A glutamate near the end of the target sequence, from tubulin-specific chaperone A of Agaricomycetes, lay where two heavy-chain loops of an antibody Fv converged. In the starting design it took a hydrogen bond from one loop, while an aromatic ring from the other rested against it.

Target sequence: MSDVASLRKQLKIKTGSAKRLYKEHRLYQKEAEDLKRKLDQHIADNAEEWDIKNTRRMLEESGKMITDSATRLGAVVQEIRDLVVAAEQNPELAEDEELMKARETLEEVSV

Starting Fv: VH: QVQLVQSGAEVKKPGASVKVSCKASGYTFRKYSINWVRQAPRQGLEWMGMINLSKRKTRYAQKFKDRVTMTRDTSTSTVYMELSSLRSEDTAVYYCARALFYIIERDYFDYWGQGTLVTVSS VL: DIVMTQTPLSLSVTPGQPASISCRSSESLPVFFGYTRLYWYLHKPGQPPQLLIYLVSNRYSGVPDRFSGSGSGTDFTLKISRVEAEDVGVYYCMQKDEGIRTFGGGTKVEIK

The two are predicted to dock like this:
């Protein structure tokens, strides 16, 4: 596979991975927000100790998934950045759609 | 050398629209976003919005989103900011500024246009 | 949109003396990859604004080392260790969150 074809393929694959990891990360963040509100409600309502403990456990697990997804996303983002630098040095890829998509993904995940 | 050159001063009446241009040179146009920042007399800087020059994606400050439109012409390396339904409060100097939108360490306003005075008066 | 509040509104400083400018956000600024998107700009009369500090504490190319930035969460500070005549102007902090940027109200620095 030519260097150009290899760069294009890697850009496409890594961009897809980053988008999936970003969506997963955002979902865990939302889940943690919802669980925090549920926990605060349970405490305010003097809910059964079991309900409070269970909600805390779920929030704790959601926090671990946030950390894990952020770590994996960071690794993929760095790979994409390296691929973008390499692709930008190749005139054949200057207008390439996968290069443009990679740039957009880097912007999206850095907000 | 990087340059952002803006169109000249404008005088408008309330209710009209204004379209300010920002012509870029000396760098790869599509790698950067163009951001618009204004300053009213005796006031601070106010970010209005941006356009991503790779896919024409825009983001606008809430205050302006119903009145501002940002567009581009890649053949002339030019960005336009149009502000409609002008009021006297829109009297300001309007600046364009670039940022390298996809690199977090370089996503800052390093080069600015010279500014365009827009005066809105009866 | 996040509101950025700067204090003081103005400073009058004897040349060679230090200056400190505070910037507070209405919400804790997010951290992504160890970075907080907080910037400082200087706006001198008759010129466009110029970048001083990016990502809280990094000096832009050509910015003297007497300028330093620090902070986290909601509280950020720009320090000038020895104010010089060329430092006169209005200093702005700026943040970016969810693609939206907001500036602080500005701090005017003058020489006594």
């Amino acid at each position: 596979m030519s260097d150009v074809a290899s760069l294009r393929k890697q850009l496409k694959i890594k961009t897809g991975s980053a988008k999936r990891l970003y969506k997963e990360h955002r979902l865990y963040q939302k889940e943690a927000e919802d669980l925090k509100r549920k926990l605060d409600q349970h405490i305010a309502d003097n809910a059964e100790e079991w309900d409070i403990k269970n909600t805390r456990r779920m929030l704790e697990e959601s926090g671990k998934m946030i950390t894990d997804s952020a770590t994996r996303l960071g690794a993929v983002v760095q790979e994409i950045r390296d691929l973008v630098v390499a692709a930008e040095q190749n005139p054949e890829l200057a207008e390439d759609e996968e290069l443009m998509k990679a740039r957009e993904t880097l912007e999206e995940v850095s907000v | 050398q990087v340059q952002l050159v803006q169109s000249g001063a404008e005088v408008k009446k309330p209710g009209a629209s204004v379209k300010v241009s920002c012509k870029a040179s000396g760098y790869t146009f599509r790698k950067y976003s163009i951001n618009w920042v204004r300053q009213a007399p005796r006031q601070g800087l106010e970010w209005m919005g941006m356009i991503n020059l790779s896919k024409r994606k825009t983001r606008y400050a809430q205050k302006f989103k119903d009145r501002v439109t940002m567009t581009r012409d890649t053949s002339t390396s030019t960005v336009y900011m149009e502000l409609s339904s002008l009021r006297s409060e829109d009297t300001a100097v309007y600046y364009c500024a670039r940022a390298l939108f996809y690199i977090i360490e370089r996503d800052y306003f390093d080069y600015w246009g010279q500014g365009t005075l827009v005066t809105v008066s009866s | 949109d996040i509101v950025m509040t700067q204090t003081p509104l103005s400073l009058s400083v004897t040349p060679g003396q230090p200056a400190s400018i505070s910037c507070r956000s209405s919400e804790s600024l997010p951290v992504f990859f160890g970075y907080t998107r907080l910037y400082w700009y200087l706006h001198k009369p008759g010129q466009p604004p110029q970048l001083l500090i990016y990502l809280v504490s990094n000096r832009y190319s050509g910015v003297p080392d007497r300028f330093s930035g620090s902070g986290s969460g909601t509280d950020f500070t720009l320090k000038i260790s020895r104010v010089e005549a060329e430092d006169v102007g209005v200093y702005y902090c700026m943040q970016k969150d969810e693609g939206i940027r907001t500036f602080g109200g500005g701090t005017k620095v003058e020489i006594k």

Every structure and every effect on binding described here was computed, not measured. Binder residues carry the prefix H: or L: for the heavy or light chain, and target residues carry none. Numbering is sequential along each chain and follows no antibody scheme. Each variant was made from, and compared with, the best design up to that point, called the parent.

## Variant 1: H:R59K + H:Y102N

Given H:R59K + H:Y102N, predicted binding dropped. In the parent, H:Tyr102 of CDR-H3 lay against Val84, Glu88, Arg103 and Leu106 and hydrogen-bonded to Glu88, whereas H:Arg59 of CDR-H2 had no stable partner. The variant could not be placed reliably on the target. Asparagine is too small to cover the same surface as tyrosine, making that swap the likelier cause.

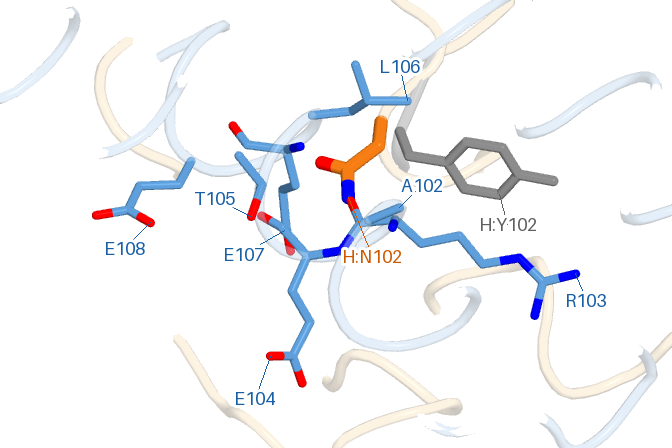
H:Y102N overlaid on the parent's pose near Arg103, Leu106 and Glu107, with the old side chain gray, the new one orange and target residues blue. Throughout, dashed lines are the polar contacts of just the one model drawn; some don't hold up in repeat predictions, and the text doesn't count them.

## Variant 2: H:N52S

The H:N52S variant probably bound the target worse, according to the prediction. H:Asn52 of CDR-H2 had supplied the hydrogen bond to Glu107, the glutamate between the two loops. The shorter serine may have failed to reach it in this parent, although the variant's pose was too uncertain to tell.

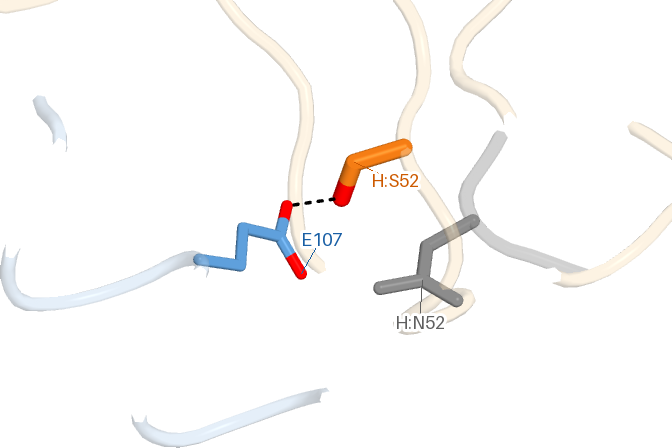
H:N52S beside the target's Glu107.

## Variant 3: H:F101K + H:Y102K

In silico, the affinity of H:F101K + H:Y102K declined relative to the parent. H:Phe101 had rested on Arg103 and Glu107, next to H:Tyr102 in CDR-H3. No dependable pose emerged. The swaps removed both rings and would have brought two positive charges toward Arg103, and either effect could have been costly.

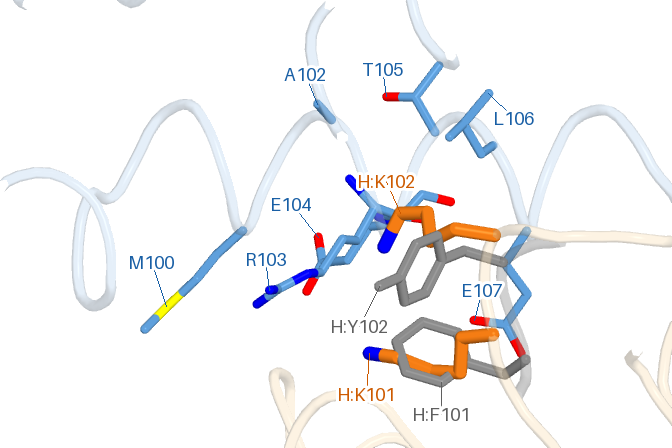
H:F101K + H:Y102K superimposed on the parent's pose, with Met100, Arg103, Leu106 and Glu107.

## Variant 4: H:F101Y + H:Y102S

Applied to the parent, H:F101Y + H:Y102S disfavored modelled binding. Position H:101 stayed aromatic, but serine at H:102 could hardly span the surface from Val84 to Leu106 or reach Glu88. The new contacts were unresolved, but the result suggested that a tyrosine next door was no substitute for H:Tyr102.

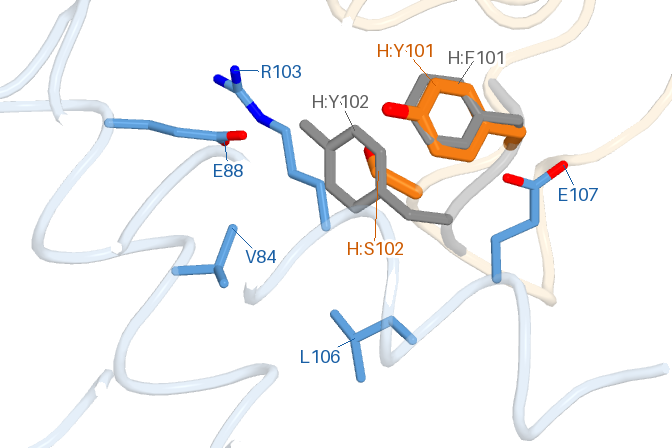
H:F101Y + H:Y102S laid onto the parent's pose among Val84, Glu88, Arg103, Leu106 and Glu107.

## Variant 5: H:K55I + L:D97E

In the calculation, H:K55I + L:D97E appeared to compromise binding. H:Lys55 of CDR-H2 had leaned on Glu104, and L:Asp97 of CDR-L3 had only grazed Val111. Isoleucine removed a positive charge beside an acidic stretch of helix, a plausible cost, but the variant had no trustworthy pose and the two swaps could not be separated.

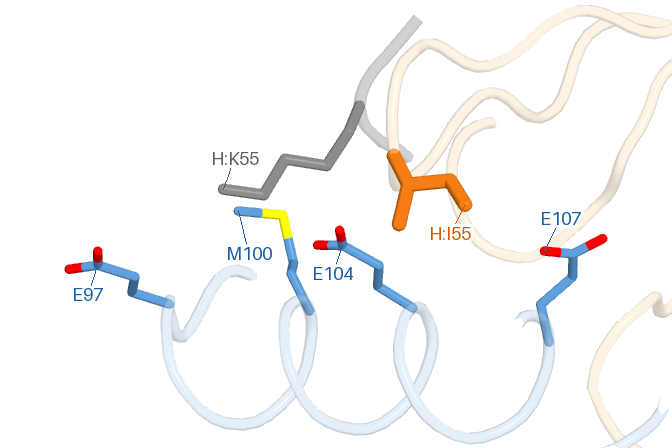
H:K55I with Glu97, Met100, Glu104 and Glu107.

## Variant 6: H:S54L + H:K55V

Under H:S54L + H:K55V, interaction with the target was expected to be disfavored. H:Ser54 had just brushed Met100, and whether leucine made more of that contact remained unknown, since the binding geometry was uncertain. As in variant 5, a branched hydrophobic residue replaced the lysine beside Glu104, probably a poor match for a carboxylate.

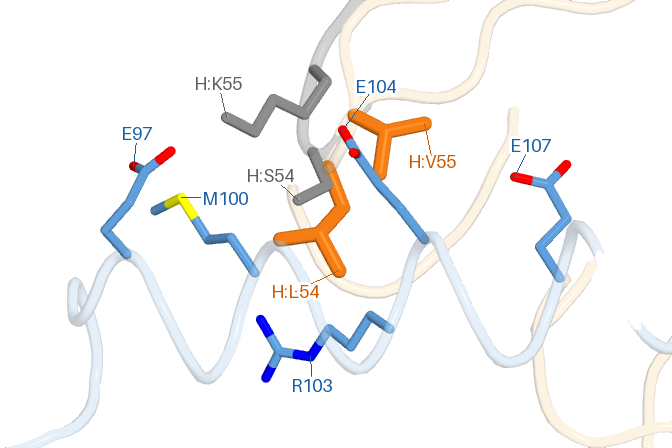
H:S54L + H:K55V overlaid on the parent's pose near Glu97, Met100 and Glu104.

## Variant 7: H:N52I + H:F101L

With H:N52I + H:F101L, computed binding fell. Both original residues had touched Glu107. An isoleucine side chain cannot donate a hydrogen bond, and leucine offers none in its place, so the carboxylate may have been left without a polar partner. No reliable structure was available to check this.

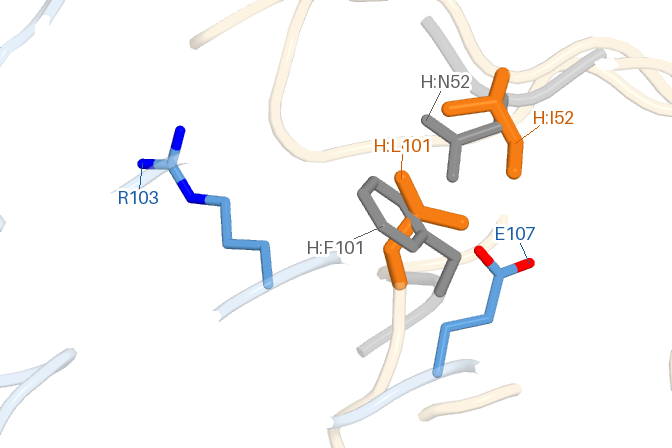
H:N52I + H:F101L placed on the parent's pose beside Arg103 and Glu107.

## Variant 8: L:F32L

The L:F32L variant probably bound better, by the model's estimate. L:Phe32 of CDR-L1 had covered Val109 and Ser110. Leucine kept only Ser110, and the neighboring L:Phe33 took up the contact with Val109. Meanwhile L:Arg37 exchanged its hydrogen bond to the Ser110 side chain for one to the Val111 backbone.

Because this swap came alone, the gain could be assigned to it. The smaller side chain seemingly let the loop settle more closely around the end of the target. This variant became the parent.

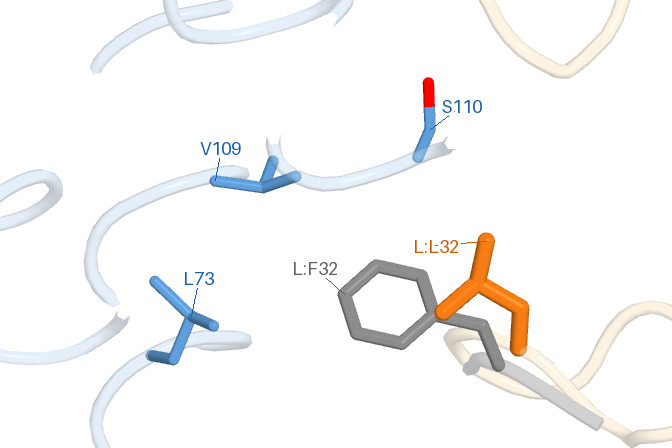
L:F32L with Leu73, Val109 and Ser110.

## Variant 9: H:K31E + H:R59W

The computed affinity of H:K31E + H:R59W declined relative to the new parent. H:Lys31 of CDR-H1 had formed a salt bridge with Glu88 while sitting close to the like-charged Arg103. Glutamate reversed the arrangement, pairing with Arg103 but facing Glu88, and H:Arg30 now also lay near Arg103. At H:59, tryptophan lay against Glu107, where arginine had only skimmed Val111. The new contacts apparently did not repay the lost Glu88 bridge and the reduced positive charge facing a largely acidic site.

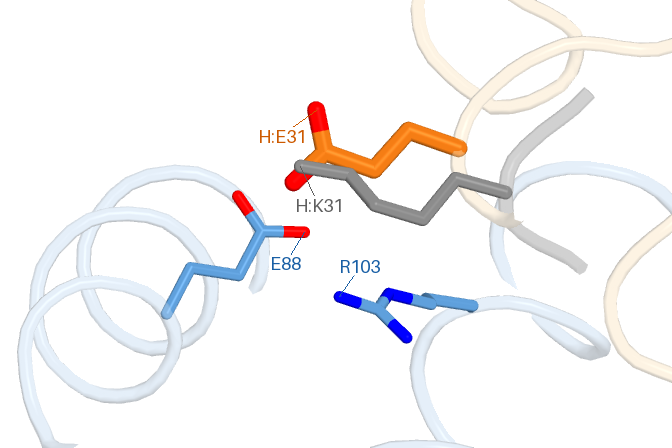
H:K31E with Glu88 and Arg103.

## Variant 10: H:N52D + H:E105D

Introduced into the parent, H:N52D + H:E105D strongly disfavored predicted binding. Aspartate at H:52 replaced a hydrogen-bond donor to Glu107 with a charge that would repel it. At H:105 in CDR-H3, it shortened the side chain that had formed a salt bridge with Arg81. No credible pose remained, and either seemingly conservative swap could have contributed.

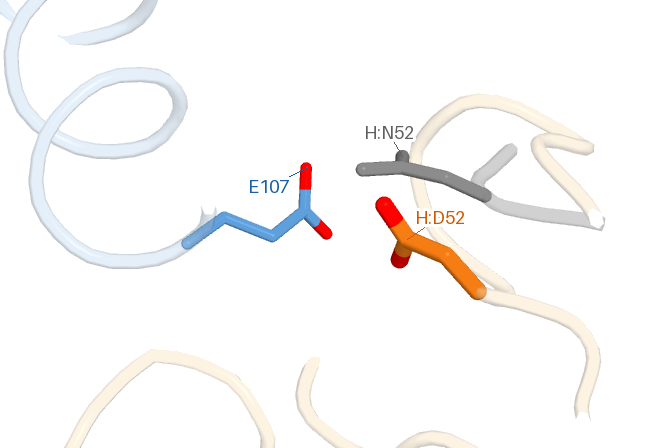
H:N52D next to Glu107.

## Variant 11: H:S54Y + H:F101L

As modelled, H:S54Y + H:F101L appeared to compromise binding severely. H:Ser54 had sat at the fringe of Met100 and Glu104, where a bulky tyrosine may not have fitted. Leucine at H:101 gave up the flat ring against Arg103 and Glu107 without adding a polar group. Both explanations remained tentative, as the complex was poorly defined.

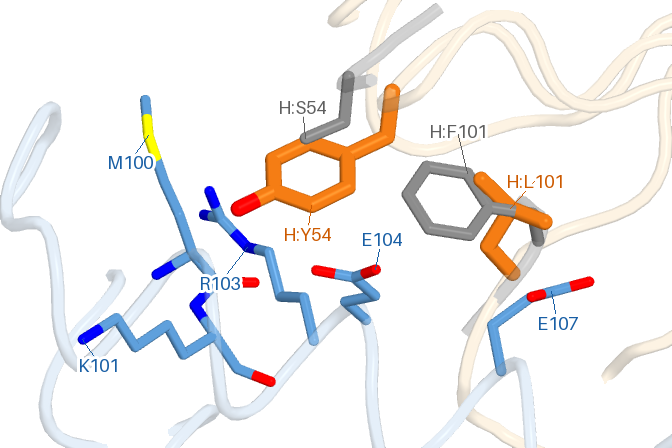
H:S54Y + H:F101L among Met100, Arg103, Glu104 and Glu107.

## Variant 12: H:R59L + L:G99Y

Under H:R59L + L:G99Y, the interaction was predicted to be heavily disfavored. H:Arg59 and L:Gly99 of CDR-L3 had each made only glancing contact with Val111, and the variant found no settled pose, so contacts alone did not explain so large a loss. Tyrosine may have crowded Val111 or distorted a loop that relied on glycine's flexibility.

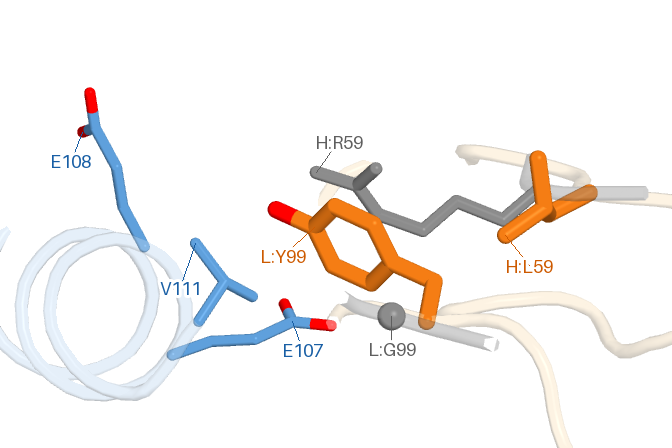
H:R59L + L:G99Y with Glu107, Glu108 and Val111.

## Variant 13: H:K55R + L:R37T

Given H:K55R + L:R37T, modelled binding dropped. Arginine at H:55 preserved the lysine's salt bridge with Glu104, added another with Glu97 and lay against Met100. Threonine at L:37 in CDR-L1, however, lost the hydrogen bonds to the backbones of Ser110 and Val111. L:Glu98 also lost its backbone hydrogen bond with Val111, although it gained a salt bridge with Arg26 and L:Leu32 now touched Val111. The loosened hold on the target's backbone probably outweighed these gains.

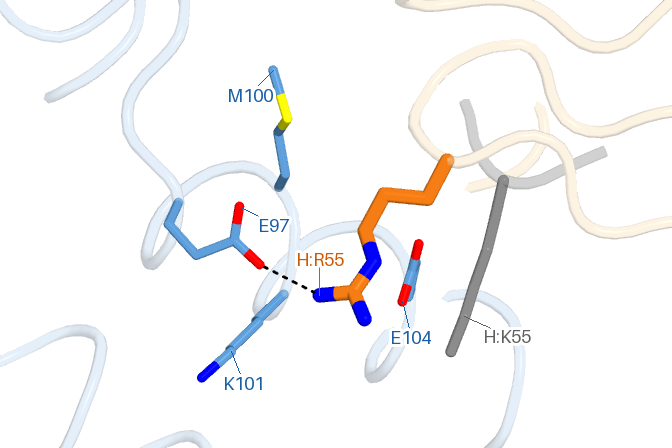
H:K55R with Glu97, Met100 and Glu104.

## Variant 14: H:F101T + H:E105Q

The H:F101T + H:E105Q variant probably bound the target better, as computed. Threonine gave up the ring's contact with Arg103 but stayed against Glu107 and hydrogen-bonded to it. Around it, H:Asn52 and H:Tyr102 closed onto Glu107, and H:Tyr102 gained a hydrogen bond to Arg103. Glutamine at H:105 lost the salt bridge and only brushed Gln78 and Arg81.

The contacts pointed to the small hydroxyl-bearing residue as the source of the gain, although neither swap was tested alone. Both were carried into the next parent.

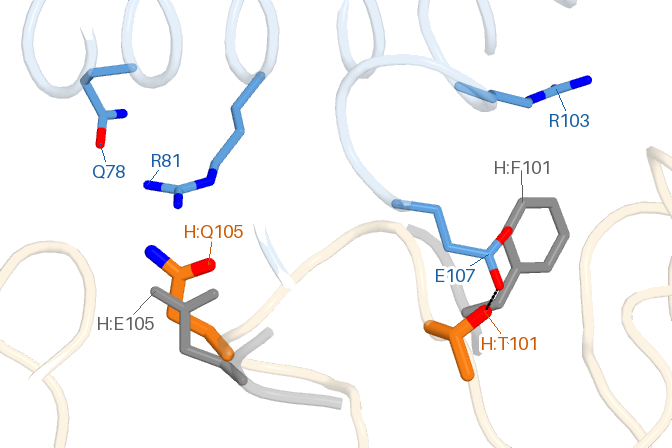
H:F101T + H:E105Q with Gln78, Arg81, Arg103 and Glu107.

## Variant 15: H:K31R + H:K55H

In silico, the affinity of H:K31R + H:K55H fell below the parent's. Arginine at H:31 kept the Glu88 salt bridge and stayed near the positive charge of Arg103, but rested on Glu88 instead of Arg103. Histidine at H:55 remained against Glu104 and added a hydrogen bond to Glu107, while H:Tyr102 picked up Val84. These contacts offered no clear reason for the decline.

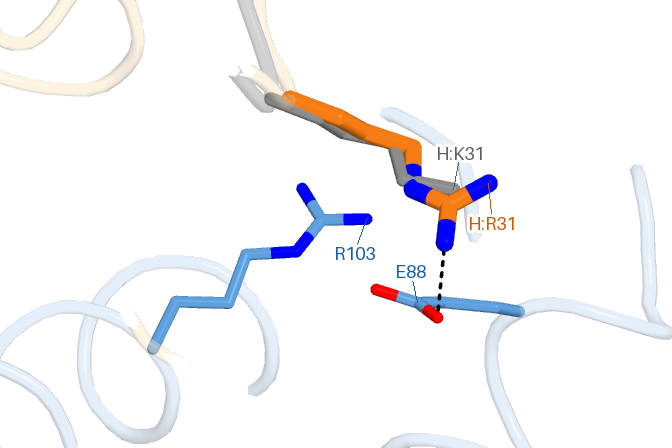
H:K31R near Glu88 and Arg103.

## Variant 16: L:F33M + L:R37H

Applied to the parent, L:F33M + L:R37H greatly disfavored computed binding. L:Phe33 had covered a hydrophobic patch formed by Leu73, Gly74, Val77 and Val109, where the glycine left room for a flat ring. Flexible methionine may have filled it less well, and the shorter, mostly neutral histidine was unlikely to reproduce the bonds from L:Arg37 to the Ser110 and Val111 backbones. The variant could not be positioned with any certainty.

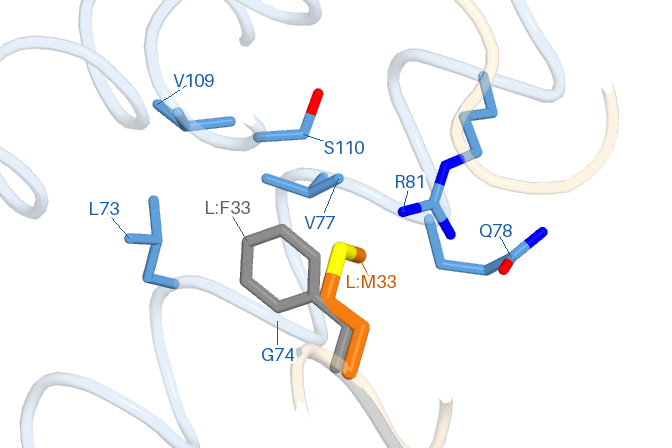
L:F33M superimposed on the parent's pose near Leu73, Gly74, Val77 and Val109.

## Variant 17: H:N52S + H:Q105E

In the prediction, H:N52S + H:Q105E appeared to boost binding. Glutamate at H:105 restored the salt bridge with Arg81. Serine at H:52 lost the asparagine's hydrogen bond and scarcely reached Glu107, but the backbone of H:Leu53 took over that bond. H:Leu53 also settled against Arg103 and Glu104, while H:Lys55 ceased to lean on Glu104.

H:N52S alone had been unfavorable in variant 2. Here H:Thr101 already offered Glu107 a hydrogen bond, which may have made asparagine dispensable, or the restored salt bridge may simply have outweighed a cost. Both swaps were kept.

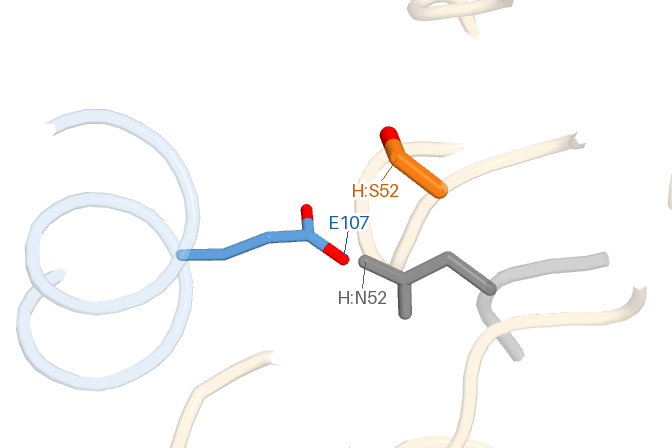
H:N52S alongside Glu107.

## The resulting design

Variant 17 was the best design overall, with a confidently modelled interface and far better predicted binding than the start. It differed from the start by H:N52S + H:F101T + L:F32L.

Final Fv: VH: QVQLVQSGAEVKKPGASVKVSCKASGYTFRKYSINWVRQAPRQGLEWMGMISLSKRKTRYAQKFKDRVTMTRDTSTSTVYMELSSLRSEDTAVYYCARALTYIIERDYFDYWGQGTLVTVSS VL: DIVMTQTPLSLSVTPGQPASISCRSSESLPVLFGYTRLYWYLHKPGQPPQLLIYLVSNRYSGVPDRFSGSGSGTDFTLKISRVEAEDVGVYYCMQKDEGIRTFGGGTKVEIK

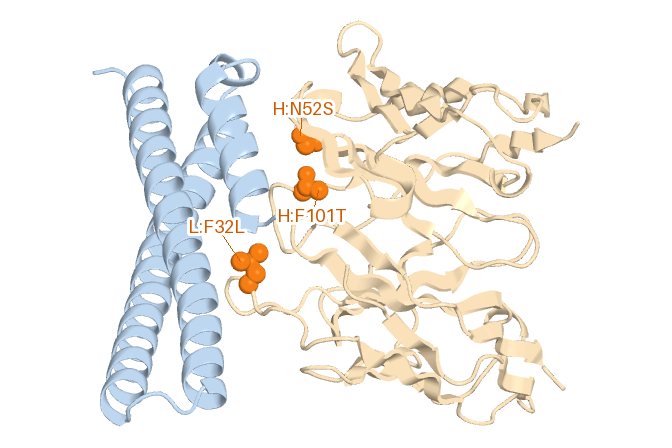
The whole final complex, with the target pale blue, the binder pale orange and the side chains changed by H:N52S + H:F101T + L:F32L as orange spheres.

## What the target wanted from a binder

At the center of the site, the predictions favored neutral hydrogen-bond donors for Glu107, supplied by H:Thr101 and the H:Leu53 backbone, with serine at H:52 succeeding only alongside other swaps. They also favored tyrosine at H:102, lying across Arg103 and Leu106 and bonding to Glu88. Complementary charges surrounded this center: H:Lys31 paired with Glu88 and H:Glu105 with Arg81. Further salt bridges, never tested by a swap, joined H:Arg30 to Glu97, H:Lys57 to Glu108 and L:Glu98 to Arg26.

In the light chain, the favored arrangement was leucine at L:32, an aromatic ring at L:33 over Gly74, Val77 and Val109, and arginine at L:37 holding the target's terminal backbone, helped by the backbones of L:Glu98 and L:Gly99.

The swaps to avoid, inferred mostly from pairs, were those that removed H:Tyr102 or L:Arg37, put an acid at H:31 or H:52, made H:55 hydrophobic, or added bulk at H:54 or L:99.